Binder design against a Nitrospirales VapC family toxin

Target, a VapC family toxin from a type II toxin-antitoxin system: MIKEGWLAVVQPPHWLAEVAAVIARLDPGRARRAVSLLDALELPVITDSEVYQKACDLSASLAPHVFDTLYHAVALYEPGTVLITADERYYRQAHTIGRIVRLHDFVPSAR

Starting minibinder, 80 residues: NRIRIAFPLKDDDEIRVLLNALFRVDQDNGGLAAGIKRARRERKGDREVKRKGQQEFIIPLLEAMREFFKERERRRRRRR

The predicted pose of the binder on its target:
Amino acid sequence: MIKEGWLAVVQPPHWLAEVAAVIARLDPGRARRAVSLLDALELPVITDSEVYQKACDLSASLAPHVFDTLYHAVALYEPGTVLITADERYYRQAHTIGRIVRLHDFVPSAR
Amino acid sequence: NRIRIAFPLKDDDEIRVLLNALFRVDQDNGGLAAGIKRARRERKGDREVKRKGQQEFIIPLLEAMREFFKERERRRRRRR
């Protein structure tokens, strides 16, 4: 039983470029359409300086590139937000900081 | 209560799952982008339109991702 509106996505500003880079390589024939559809979702993008500053702190202490730590920084900045990740290496490094959940542990339906 | 997520999708297999889910939703609803534009013309608030489009895609995507990881785990067990 899934209630409407229980889940929302927030992203760092570079998210679409990262997804688009992979799509263009894997499926060039449909890439323009796929990017258009993703853009049409109009996912909220968080650009506050504090997010970038936190991403830099995470990168310096944990080593991953800022493009990766920006996702975690968004989750730490936005109230009630978690990073959902399939990146097990990042999870092992960062789980004690909090606001991070493995994809396979996340239940999209509250059943 | 609403749960917010940040969701990096950069791995090849993750993007393959994304593409399948994206085009399935696009086919089933007469075009995801067209559906969002139609809802705007019907003067439903922009926030409601965005939330509806996100739910129509994001929920099936997360379900498909969980199934993908479950199947990958089953294959690893069979090969051992």

The binder lays a short strand between two target segments, W6 to V10 and G80 to I84. Its first helix meets the target helices carrying V22 and L37, and its third reaches toward target L103 and F106. All structures and binding effects described here are computed, and none is a laboratory measurement. Swaps are always in the binder, and each mutant is built on the current lead, initially the starting design.

The first mutant combines D12→E, I36→Y and I58→G. D12 forms a salt bridge with target R25, I36 grazes target L41, and I58 rests on target V9. Predicted binding is reduced. E12 keeps the bridge and Y36 meets L41, but glycine leaves V9, a plausible cost alongside its poor helix propensity.

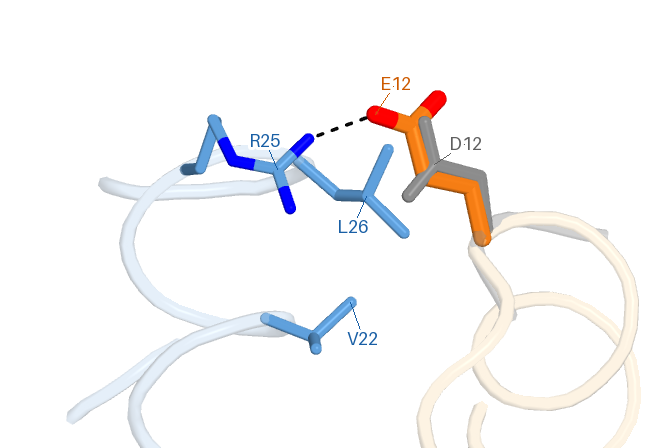
D12→E beside target R25 and L26, with the old side chain gray, the new one orange and target residues blue. Each close-up shows one of several predicted models, with close polar atoms joined by dashes; the text counts only contacts that most of the models share.

Next come R2→V, A6→Q and Q54→Y. R2 lies on target W6 and A8, A6 pairs with the backbone of target V82 and I84, and Q54 touches target L43. This is a poorer predicted binder. V2 keeps its partners and Y54 shifts to target A8. Q6 hydrogen bonds to target Q11 but loses the strand pairing, probably a bad trade.

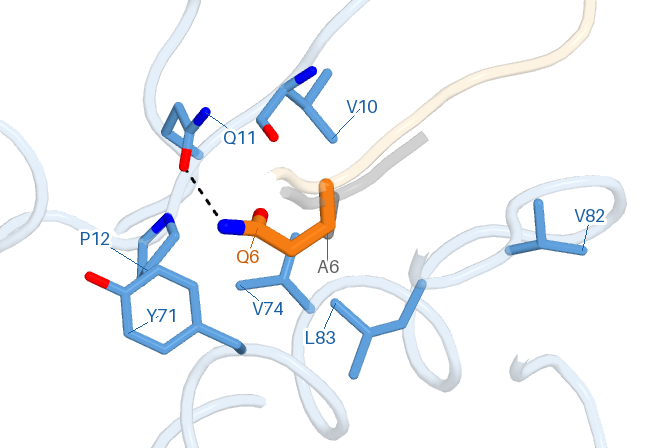
A6→Q among target Q11, Y71 and L83.

R2→M, I36→W and L62→G revisit two positions and remove a leucine lying against target F106 and P108. Predicted binding is essentially unchanged, and the current lead stays. M2 still covers target W6 and A8, W36 hardly engages, and G62 loses contact. Binder I3 and F69 pick up P108 and F106, which may compensate.

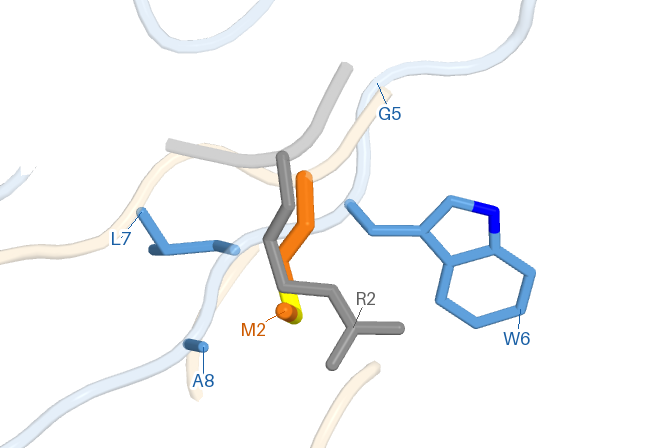
R2→M beside target W6 and A8.

R4→P, A6→N and L62→F alter that same leucine and both residues paired with the target backbone from G80 to I84. The swaps are predicted to weaken binding. F62 gains hydrophobic partners, but the backbone bonds to target G80 and V82 vanish. Proline has no amide hydrogen to donate, which likely disturbs the pairing.

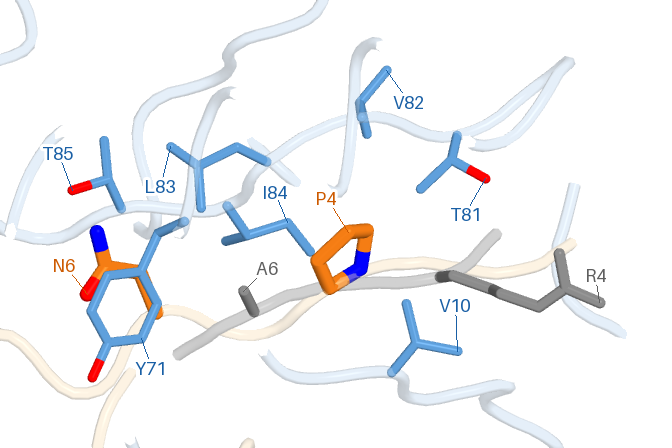
R4→P and A6→N near target V82 and I84, with the old binder laid onto the new pose.

In L22→Y, F23→Q and F69→K, the first two original residues cover target A34 and L37, while F69 covers target A86 and L103. The mutant is less likely to bind, by the model. Y22 and Q23 hydrogen bond to target R33 and R30 respectively, and K69 retains only L103. Lost nonpolar packing may outweigh the new bonds.

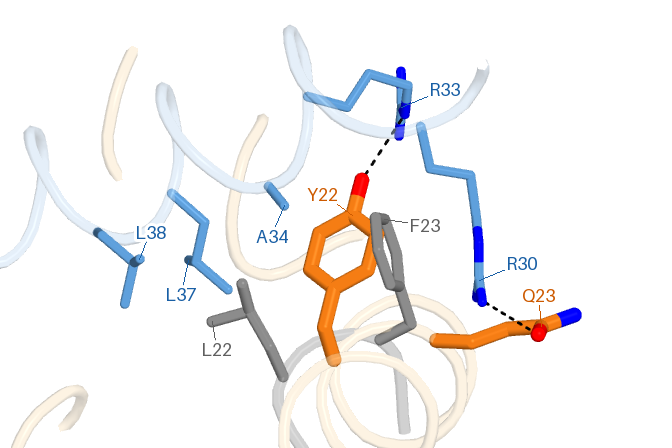
L22→Y and F23→Q against target R30, R33, A34 and L37.

K10→N, F23→E and L62→Y replace a lysine bridged to target E18 and D68, along with the residues on the target's L37 and F106 patches. Predicted binding falls. N10 hydrogen bonds to D68, E23 pairs with target R30, and Y62 bonds to the F106 backbone. Losing the lysine's salt bridges may contribute, though no swap is isolated.

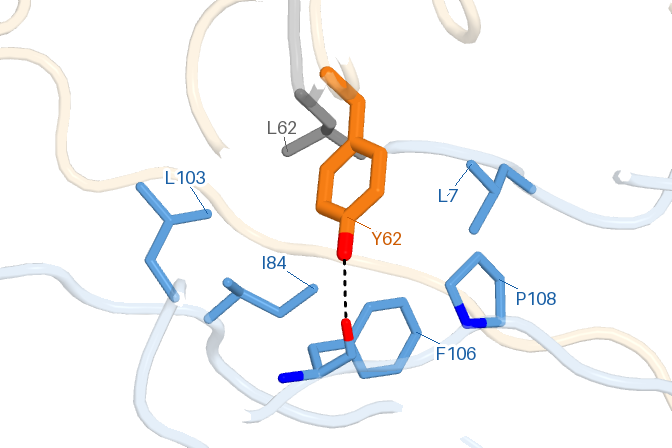
L62→Y near target L103, F106 and P108.

Another mutant carries I5→V, I15→A and L19→M. I5 sits among target L7, V9, I84 and F106; I15 spans target V19, V22, I23 and L26; L19 meets target I23 and D27. The set is predicted to impair binding. V5 loses F106 and M19 keeps its partners, while A15 reaches only V22, making that emptied patch the likeliest cause.

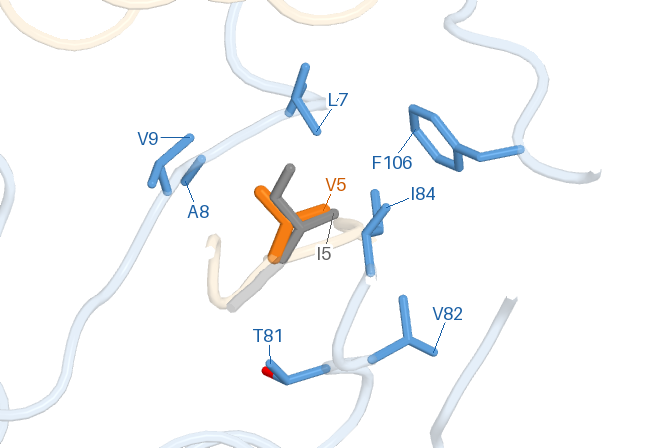
I5→V among target L7, V9, I84 and F106.

R2→M and I5→E change the residue over target W6 and the one in the V9 pocket. The result is a weaker predicted binder. M2 makes little contact, and E5 keeps its backbone bonds but leaves V9. Since M2 appeared earlier in a neutral mutant, a charge in this hydrophobic pocket is the stronger suspect.

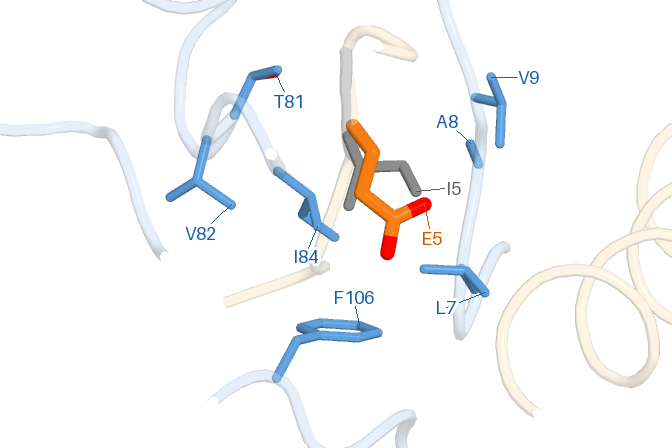
I5→E among target L7, V9 and I84.

L9→M, K10→L and I15→V involve a leucine skimming target V19, the lysine at target E18 and D68, and the isoleucine over target V22. Predicted binding is reduced. M9 remains marginal, L10 has no stable partner, and V15 holds only target V22 and L26. Leucine cannot hydrogen bond to the acids, and valine seems too short for its patch.

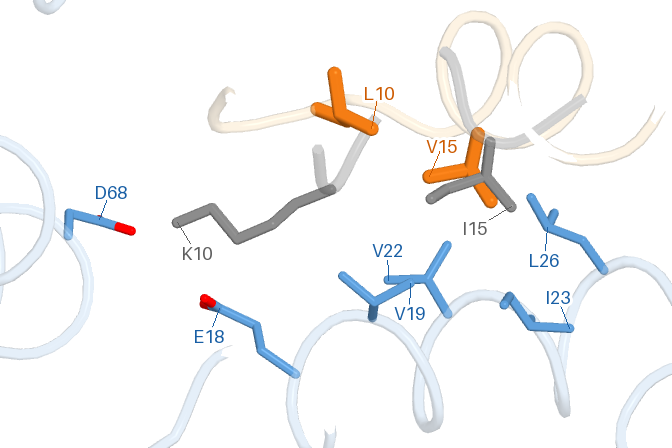
I15→V and K10→L near target E18, V22, L26 and D68.

With F23→E and R40→W, the binder gives up a ring lying on target R30, R33, A34 and L37, and a salt bridge to target E42. The pair is predicted to strengthen binding and becomes the current lead. E23 bridges to R30, while W40 only brushes target A40. Charge pairing is a plausible reason, although the same bridge did not rescue the earlier mutant with N10 and Y62.

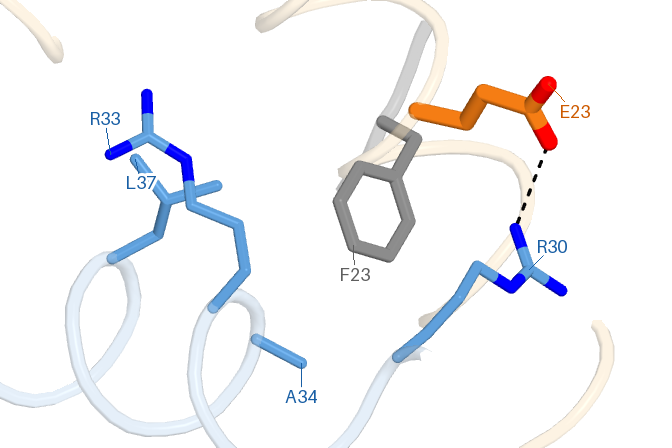
F23→E beside target R30 and R33.

L9→V and L22→S shorten leucines that touch target V19 and target A34, L37 and L38, respectively. Predicted binding is greatly reduced. The binder can no longer be placed reliably, so there are no new contacts to interpret. Serine may strip the first helix of a hydrophobic anchor.

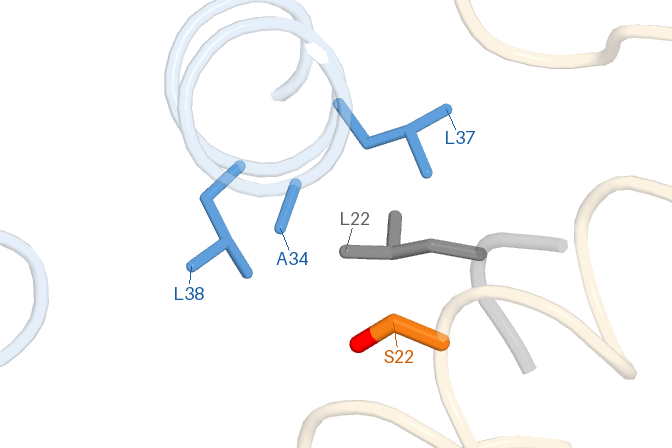
L22→S with target A34, L37 and L38.

I5→Q, R16→I and L62→F replace residues that contact target V9 and I84, target L26, and target F106, in that order. This mutant is far less likely to bind, by the model. I16 nearly leaves L26 and F62 packs more widely. Q5 moves to target V74 and L83, and binder A6 loses its backbone pairing, suggesting that a polar residue at position 5 displaces the strand.

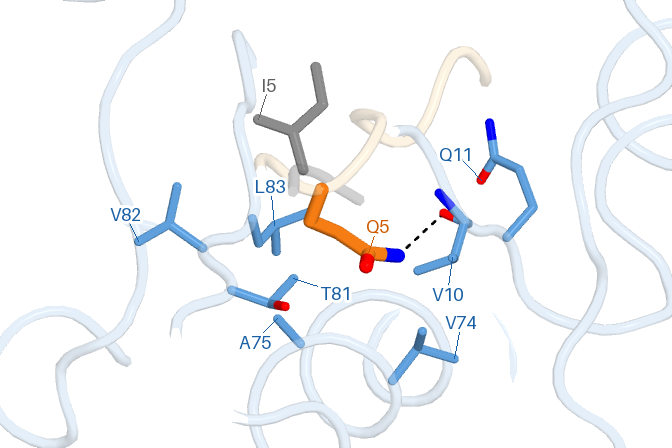
I5→Q near target V74, V82 and L83.

I5→V, A6→V and F7→L change consecutive residues that all contact target I84, with A6 also touching target V74. Predicted binding is improved, and all three enter the current lead. V5 contacts target L7, V9, I84 and F106, and binder L7 preserves the phenylalanine's contacts. V6 keeps its backbone bonds and adds target Y71, A75 and L83. Valine's strand preference and this fuller packing may explain the gain.

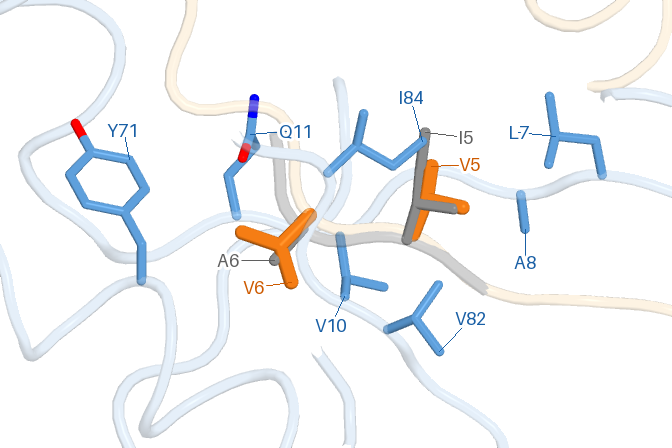
A6→V and I5→V near target L7, Y71, V82 and I84.

K10→Q, W40→L and I58→V follow. In the current lead, K10 bridges target E18 and D68, W40 lies on target L37, A40 and L41, and I58 touches target V9. The mutant is a better predicted binder and is carried forward. Q10 hydrogen bonds to both acids, L40 meets target S36, and V58 covers target L7 and V9. Glutamine may succeed by bonding to both acids, as asparagine and leucine did not, but the credit cannot be separated.

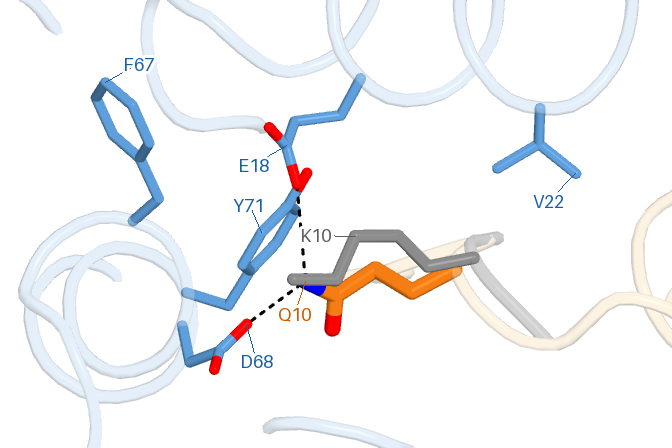
K10→Q beside target E18, D68 and Y71.

I3→Q, D11→T and G53→A change a strand residue paired with target W6 and A8, a loop residue without a stable partner, and a glycine grazing target L41. They are predicted to impair binding. Q3 keeps the pairing and adds a bond to target G80, while T11 and A53 make no lasting contact. Binder P8 loses target Y71 and L83, so the cost may be indirect.

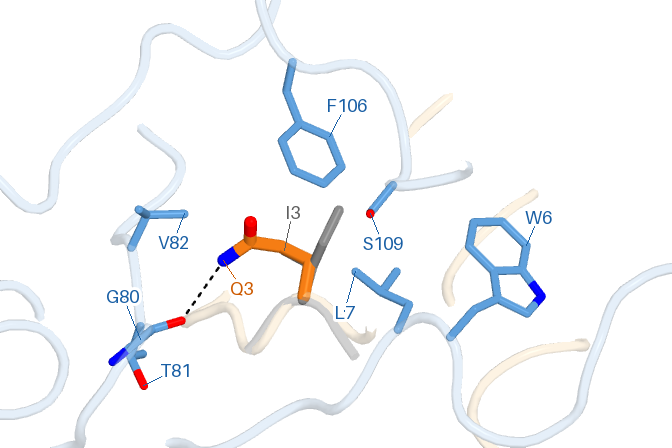
I3→Q near target W6, L7, G80 and F106.

V5→I, K37→R and F57→V alter the valine in the target V9 pocket, a lysine skimming target R33 and L37, and a ring on target L41. Predicted binding drops sharply. I5 and V57 keep the same partners and R37 stays peripheral. Binder P8 loses target Y71 and binder Q10 its bond to target E18, but the contacts do not readily explain so large a fall.

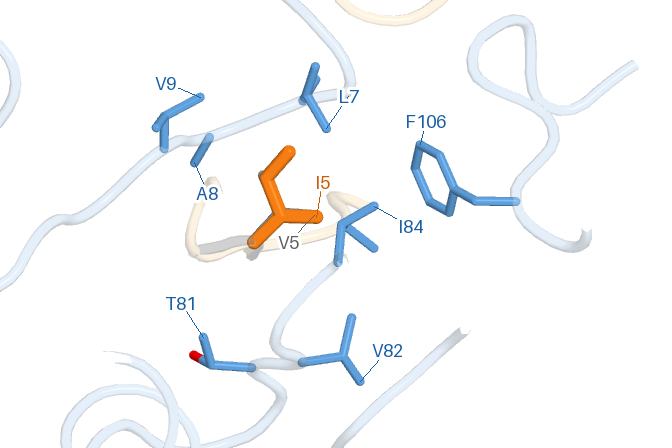
V5→I among target L7, V9, I84 and F106.

The best design carries I5→V, A6→V, F7→L, K10→Q, F23→E, R40→L and I58→V. It is a far better predicted binder than the start, with a confidently modelled interface.

Its sequence: NRIRVVLPLQDDDEIRVLLNALERVDQDNGGLAAGIKRALRERKGDREVKRKGQQEFVIPLLEAMREFFKERERRRRRRR

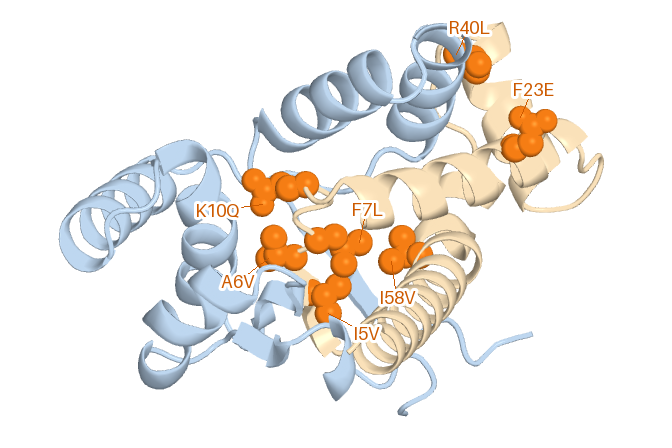
The final complex, with the target pale blue, the binder pale orange and side chains that differ from the start as orange spheres.

The predictions favor a binder strand, positions 3 to 6, that pairs with the target backbone on both sides. Compact hydrophobic side chains suit it, with valines at 5 and 6 in the best design. Mutants with proline at 4 or polar residues at 5 or 6 all fare worse. The predictions also favor keeping binder I15 and L22 on the target's nonpolar helical patches, and an aliphatic residue at 58 over target V9. Avoid shrinking 15 or making 22 polar.

Polar side chains are favored opposite the target's charges: binder Q10 at target E18 and D68, binder D12 at target R25, and binder E23 at target R30. Aromatics at binder position 62 add contacts but appear only in poorer predicted binders. Because every mutant combines swaps, these preferences remain inferences about individual positions.